User: The target is a bacterial polymerase nucleotidyl transferase domain-containing protein, possibly just one domain of it: MKVNGTLAISDGALEAFCRKWKIQEFALFGSVLRDDFGPDSDVDVLVSFQPGAEWDLFDVVDMQNELATVFGRKVDLFDRGAVEQSRNPFRRRGILRNARVVYARG

The starting binder is a nanobody: QVQLVESGGGLVQPGGSLRLSCAASRSIASIDTVGWYRQAPGKERESVASHTIGRPIRYADSVKGRFTISRDNAKNTVYLQMNSLKPEDTAVYYCTTLIFGSLAISWGQGTQVTVSS

Co-folded model of the target and the binder:
């Protein structure tokens, strides 16, 4: 999958990651979707998990390391539920309105 | 995100004890998960201990029964009590947090623990 003009990732790798970690939806947001994405830019990712998924610190560290391999750079991982419940309306709207879903459980 | 500063590392003889401290820049009462990782020279960073509120504490098999993670909400500090230290415990120890309801992980700068030889 071509993410933007300078970044492409394996569809198979993304699908394997999402199945392993019980991802309901996997979306991109932030500079990765814009023209100001550069060589040092992190990839911002918004995820929701299937009901009953219970991940701890060790699991989240493993997720971040695996995503860094998939994207070839640092990935900042955000929980959709936490963003929706944020008391910062600018952050909530800015992220949710501009996210692009690239994987969804079928 | 959360700034974390570790302290309490140092040189100790085998069989000795150390208590590591981790001061947080925001209230740890609102932080769902706290933990410790370590990295020995030439090795990958490895998990040591993790506590998520409402769940059992997890320890690496190599430290079970010797190390204890704890929190002091009043002092806004996370601890790692290390007893019966061995040379293989020699590493830089990192405090970590997972912010409540978030997947953002914060890492401290680390504190060196050296079990003497």
């Amino acid at each position: 999958m071509k993410v933007n003009g300078t970044l492409a990732i394996s569809d198979g790798a993304l699908e394997a990651f999402c199945r392993k970690w019980k991802i309901q939806e996997f979306a991109l947001f932030g500079s990765v979707l814009r023209d100001d994405f550069g060589p040092d830019s992190d990839v911002d990712v918004l995820v929701s998990f299937q009901p009953g998924a219970e991940w701890d610190l060790f699991d989240v560290v493993d997720m971040q390391n695996e995503l860094a391999t998939v994207f070839g750079r640092k990935v900042d991982l955000f929980d959709r539920g936490a963003v929706e419940q944020s008391r910062n309306p600018f952050r909530r709207r800015g992220i949710l309105r501009n996210a692009r879903v690239v994987y969804a459980r079928g | 995100q959360v700034q974390l500063v570790e302290s309490g590392g140092g040189l100790v003889q085998p069989g000795g004890s150390l208590r590591l401290s981790c001061a947080a820049s925001r209230s740890i009462a609102s932080i769902d998960t706290v933990g410790w990782y370590r990295q020995a020279p030439g090795k990958e960073r490895e998990s040591v201990a993790s506590h998520t509120i409402g769940r059992p504490i997890r320890y690496a098999d190599s430290v079970k029964g010797r190390f204890t993670i704890s929190r002091d909400n009043a002092k806004n500090t996370v601890y790692l009590q290390m007893n019966s230290l061995k040379p293989e415990d020699t590493a830089v120890y990192y405090c970590t947090t997972l912010i409540f309801g978030s997947l953002a992980i914060s890492w401290g700068q680390g504190t060196q623990v050296t079990v003497s030889s």

Where do they meet?

Expert: The site centres on a target helix bearing the hydrophobic L57, F58, V60 and V61, with acidic E54, D56 and D59 nearby. The binder's framework and CDR loops cover this helix, and CDR3 also reaches target strand residues F49 and L77 to D79. Numbering is sequential along each chain, not by an antibody scheme. All structures and outcomes here are computed predictions, and real binding may differ.

User: In binder CDR2, S50 and R58 both lie against target F58, and R58 forms a salt bridge with target D56. Does S50->L + R58->W improve predicted binding?

Expert: No, this variant is predicted to bind far worse, and it has no reliable placement on the target. Bulkier side chains may crowd target F58, and tryptophan cannot form the salt bridge, but neither replacement is tested alone.

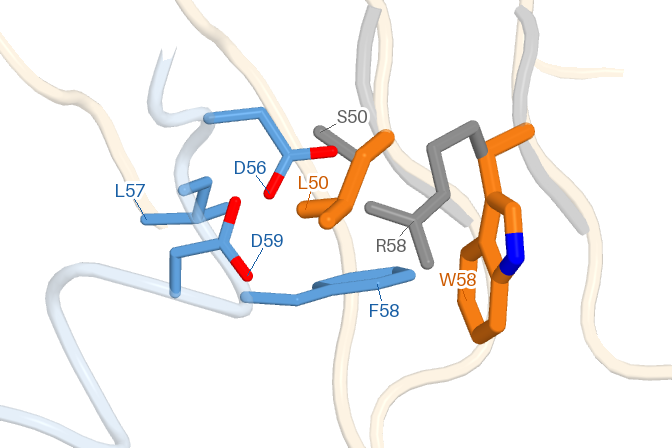
Binder S50->L + R58->W overlaid on the earlier pose near target D56 and F58, with old side chains gray, new ones orange and target residues blue. Only one of the repeated predictions is pictured each time, with dashes for its possible hydrogen bonds; a bond that most other predictions lack is treated as absent in the text.

User: Binder G35 in CDR1 just grazes target L57. Is the binder expected to be worse after G35->R?

Expert: Yes, it is expected to bind far worse, and no convincing complex forms. Glycine has no side chain, so arginine probably forces bulk and charge into a tight hydrophobic spot.

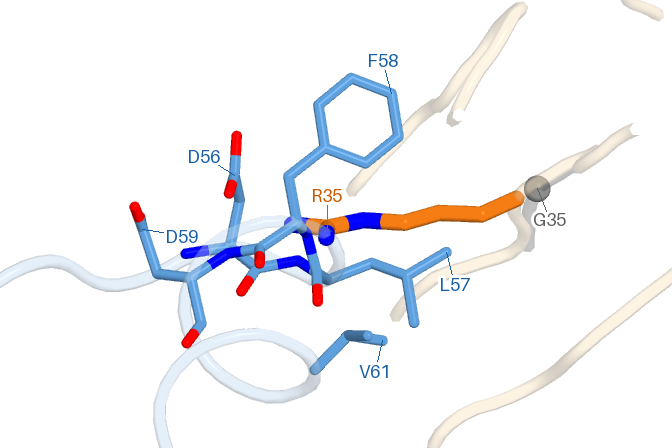
Binder G35->R overlaid on the earlier pose near target L57, F58 and V61.

User: Binder T33, also in CDR1, rests against target L57. Is T33->S a predicted gain-of-affinity replacement?

Expert: Yes, predicted affinity improves, and this becomes the working design. Serine keeps that contact, while binder R55 gains hydrogen bonds to the backbone of target E54 and W55. Removing a methyl group may let the loops settle more comfortably around the helix.

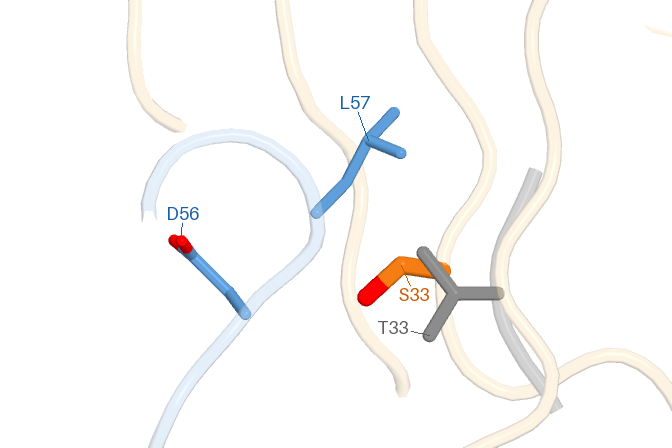
Binder T33->S beside target D56 and L57.

User: In binder CDR3, F100 brushes target W55, D56 and D79, while S102 skims target L77 to D79 and A82. Is complex formation favoured or disfavoured by F100->L + S102->T?

Expert: Favoured in the prediction, so both join the working design. Binder L100 only grazes target W55, while T102 sits against target A82. Threonine's extra methyl may suit that small nonpolar surface, though the credit cannot be divided between the replacements.

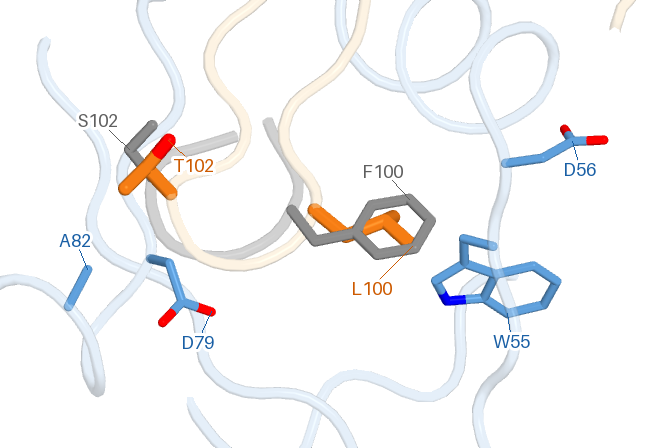
Binder F100->L + S102->T with target W55, D56, D79 and A82.

User: Binder R55 in CDR2 hydrogen-bonds to the backbone of target E54 and W55, and binder T102 meets target A82. Does R55->D + T102->N make modelled binding better?

Expert: No, modelled binding is worse. The aspartate has no lasting target contact, and the asparagine only skims target A82 and the nearby strand. Repulsion from the acidic target loop, poorer packing, or both could be responsible.

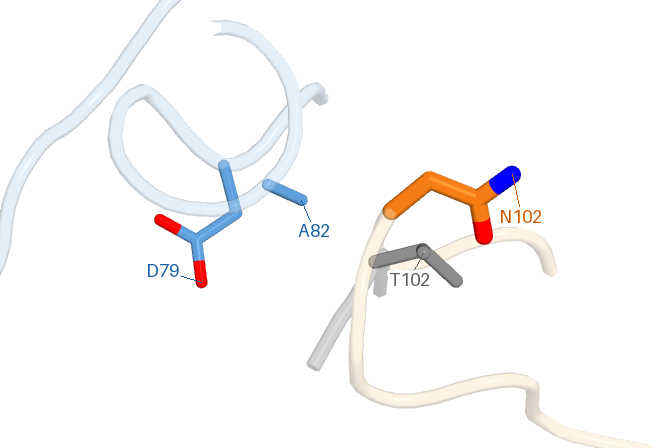
Binder T102->N beside target D79 and A82.

User: Binder R55 also leans on target E54. Is the R55->K variant predicted to be worse than the working design?

Expert: No, it is predicted to bind about the same, and arginine stays. Lysine loses the backbone hydrogen bonds and only brushes target E54. Those bonds therefore seem dispensable, and a positive charge near this acidic loop may be enough.

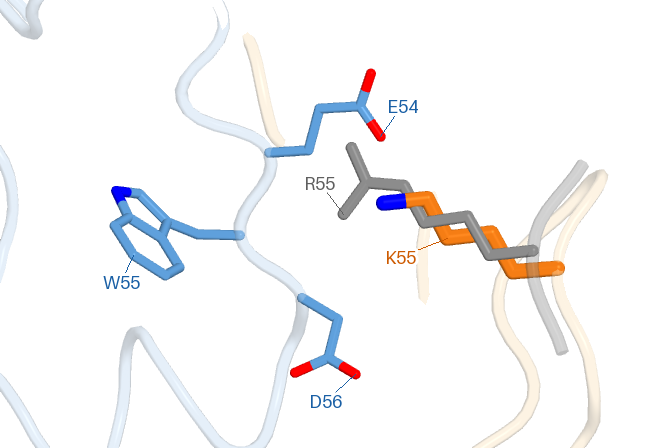
Binder R55->K with target E54, W55 and D56.

User: Binder G35 has only its faint contact with target L57. Does G35->F raise computed affinity?

Expert: No, it greatly reduces computed affinity, leaving no trustworthy pose. Phenylalanine is uncharged and hydrophobic, so size is the likely problem it shares with arginine.

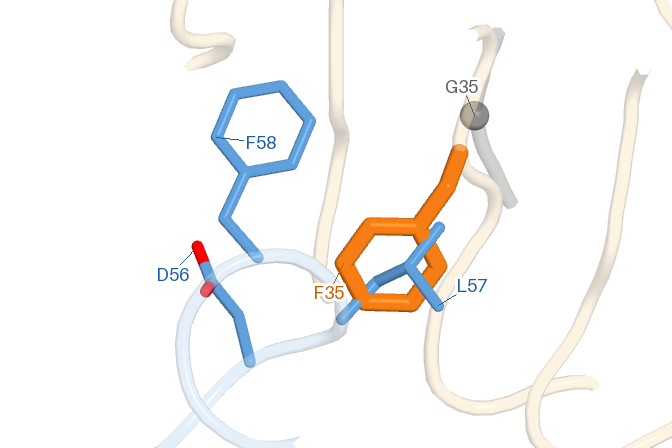
Binder G35->F overlaid on the earlier pose near target D56, L57 and F58.

User: In binder CDR3, L98 nestles against target D56, L57 and V60, while L100 grazes target W55. Does L98->F + L100->R favour or disfavour the complex?

Expert: It is predicted to disfavour it. Binder F98 keeps target L57 and V60 but loses D56, and the arginine finds no stable partner. This variant alone cannot show which replacement is responsible.

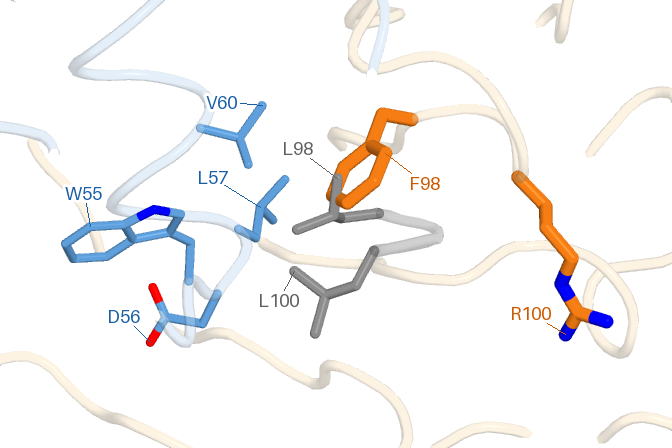
Binder L98->F + L100->R with target W55, D56, L57 and V60.

User: Does L98->F alone, replacing that binder leucine against target D56, L57 and V60, improve predicted binding?

Expert: No, predicted binding is worse here too. The ring contacts target L57 and V60, and binder T52 gains a hydrogen bond to the target L57 backbone, but binder T102 loses its packing against target A82. The larger side chain probably shifts how the binder sits.

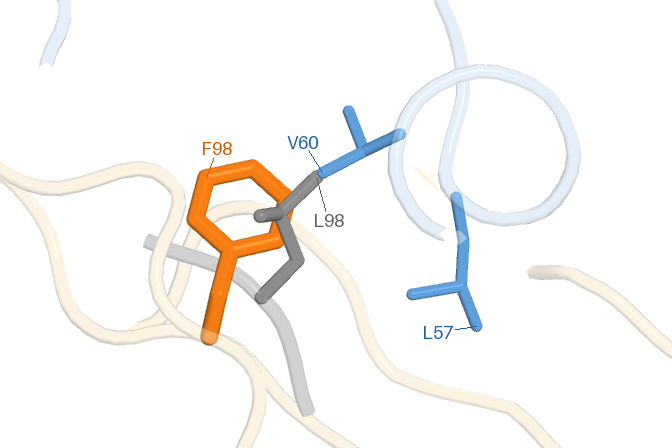
Binder L98->F near target L57 and V60, with the old binder overlaid on the new pose.

User: Binder G101 in CDR3 lightly touches target D79 and A82. Is binding expected to be worse after G101->E?

Expert: No, it is expected to stay about the same, and the working design is unchanged. Glutamate makes only glancing contact with target D79, A82 and Q85, suggesting that it has room but adds little.

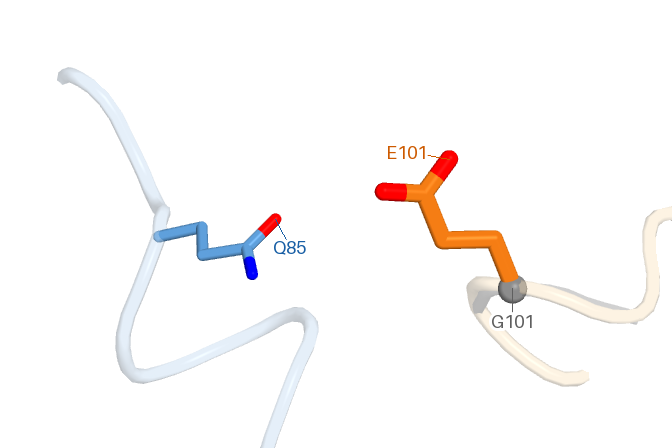
Binder G101->E beside target Q85.

User: With binder L98 against target D56, L57 and V60, and binder L100 brushing target W55, is L98->P + L100->F a predicted gain in affinity?

Expert: No, it reduces predicted affinity. Proline retains only target L57, and the restored phenylalanine makes no consistent contact. Proline may cover the helix poorly or reshape CDR3, although its effect is not isolated.

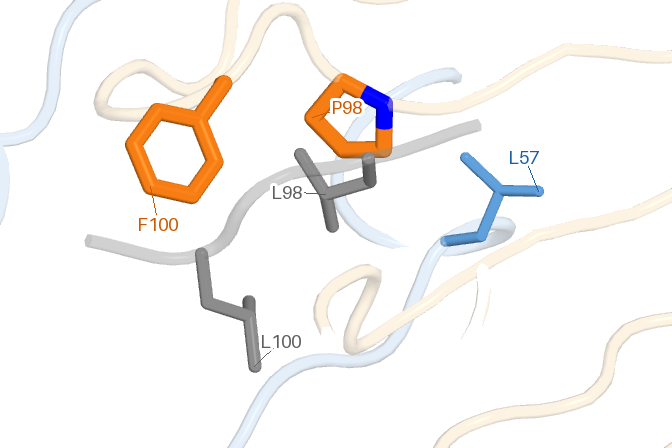
Binder L98->P + L100->F near target L57, with the old binder overlaid on the new pose.

User: Binder R55 bonds to the target loop's backbone, while binder R58 lies against target F58 and now forms salt bridges with D56 and D59. Is complex formation favoured or disfavoured by R55->I + R58->N?

Expert: Disfavoured, according to the prediction. Isoleucine has no lasting contact. Asparagine still meets target F58 and hydrogen-bonds to D56, but the salt bridges are gone. Losing positive charge opposite an acidic patch is a plausible cause, with each replacement's share unknown.

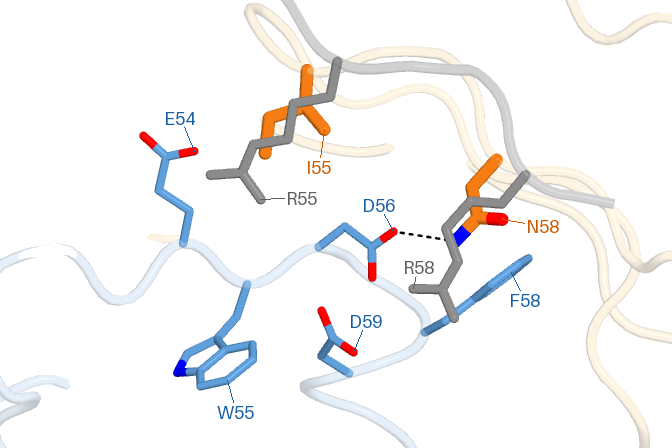
Binder R55->I + R58->N with target E54, W55, D56, F58 and D59.

User: Does G35->M, placing a flexible chain where the binder's glycine grazes target L57, make modelled binding better?

Expert: No, modelled binding is far worse, with no dependable arrangement of the complex. Flexibility apparently cannot make up for the added volume.

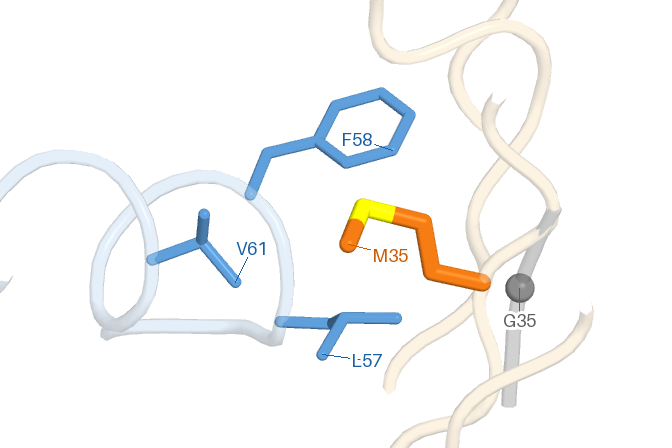
Binder G35->M overlaid on the earlier pose near target L57, F58 and V61.

User: At that same light contact with target L57, is the binder predicted to be worse after G35->L?

Expert: Yes, it is predicted to bind far worse, again without a reliable placement. Leucine often suits hydrophobic surfaces, but here the target helix seems to need the space glycine leaves open.

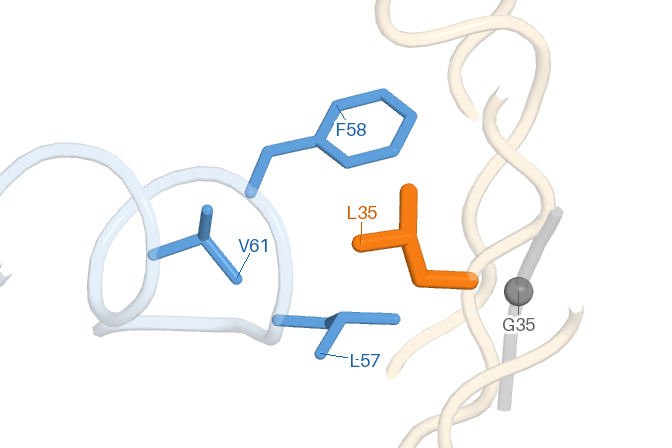
Binder G35->L overlaid on the earlier pose near target L57, F58 and V61.

User: Binder L103 in CDR3 presses against target F49 and D79. Does L103->S increase computed affinity?

Expert: No, computed affinity falls. Serine hydrogen-bonds to the backbone of target L77 and D79 and contacts L77 and F78, but leaves F49. Binder Y37, L98 and T102 also lose packing. The new polar bonds probably do not repay the lost hydrophobic contact.

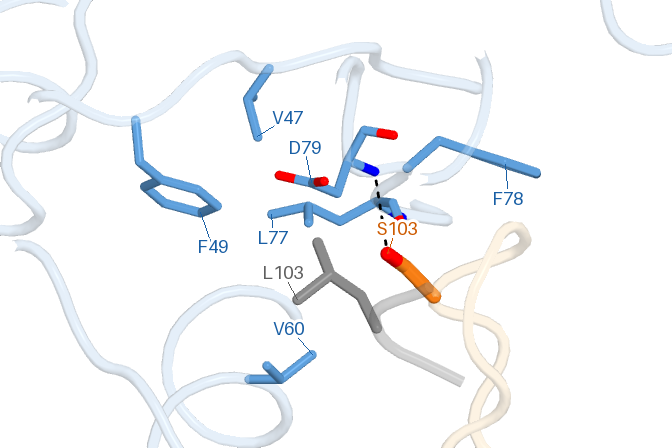
Binder L103->S with target F49, L77, F78 and D79.

User: Binder G101 only skims target D79 and A82. Is complex formation favoured or disfavoured by G101->Y?

Expert: It is predicted to be favoured, and this variant becomes the working design. Tyrosine lies against target A82, and binder S33 gains a hydrogen bond to the target L57 backbone. A broad ring may cover the alanine in a way that neither glycine nor charged glutamate does.

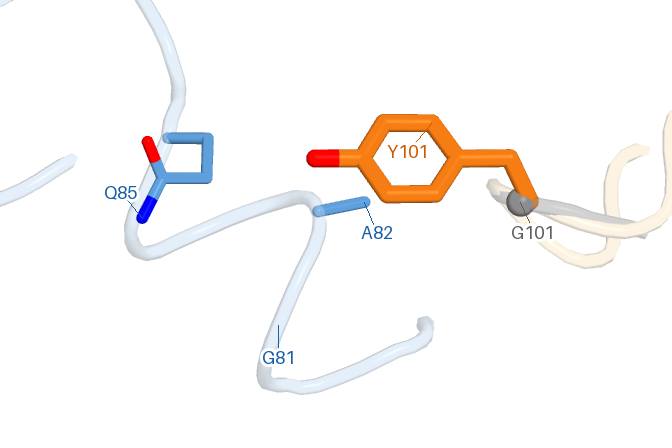
Binder G101->Y with target G81, A82 and Q85.

User: Which design is best overall?

Expert: The one carrying T33->S + F100->L + G101->Y + S102->T. It is predicted to bind far better than the starting nanobody, with a confidently modelled interface.

Its sequence is: QVQLVESGGGLVQPGGSLRLSCAASRSIASIDSVGWYRQAPGKERESVASHTIGRPIRYADSVKGRFTISRDNAKNTVYLQMNSLKPEDTAVYYCTTLILYTLAISWGQGTQVTVSS

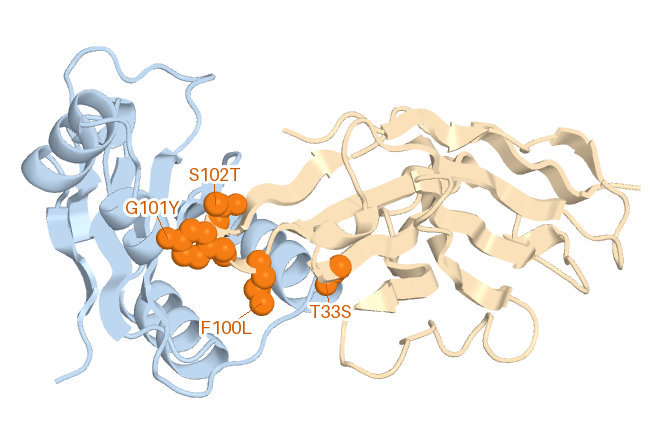
The whole final complex, with the target pale blue, the binder pale orange and side chains that differ from the start as orange spheres.

User: What does this target want from a binder?

Expert: The predictions favour a close, largely hydrophobic cradle for target L57, F58, V60 and V61, built from binder Y37, L98, I105 and W107 alongside the smaller S33, S47, S50 and T96. Space appears to matter here: serine does better than threonine at binder position 33, leucine better than phenylalanine at 98, and glycine far better than every replacement tried at 35.

Opposite target E54, D56 and D59, they favour a positively charged CDR2, with binder R58 forming salt bridges and either arginine or lysine at 55. In CDR3, they favour hydrophobic L103 against target F49, and binder Y101 and T102 against target A82, though T102 improves the design only as tested together with L100.

They argue against crowding the central helix, trading the leucine at binder position 103 for a small polar residue and, on the evidence of paired replacements only, removing positive charge from CDR2 or placing proline at binder position 98.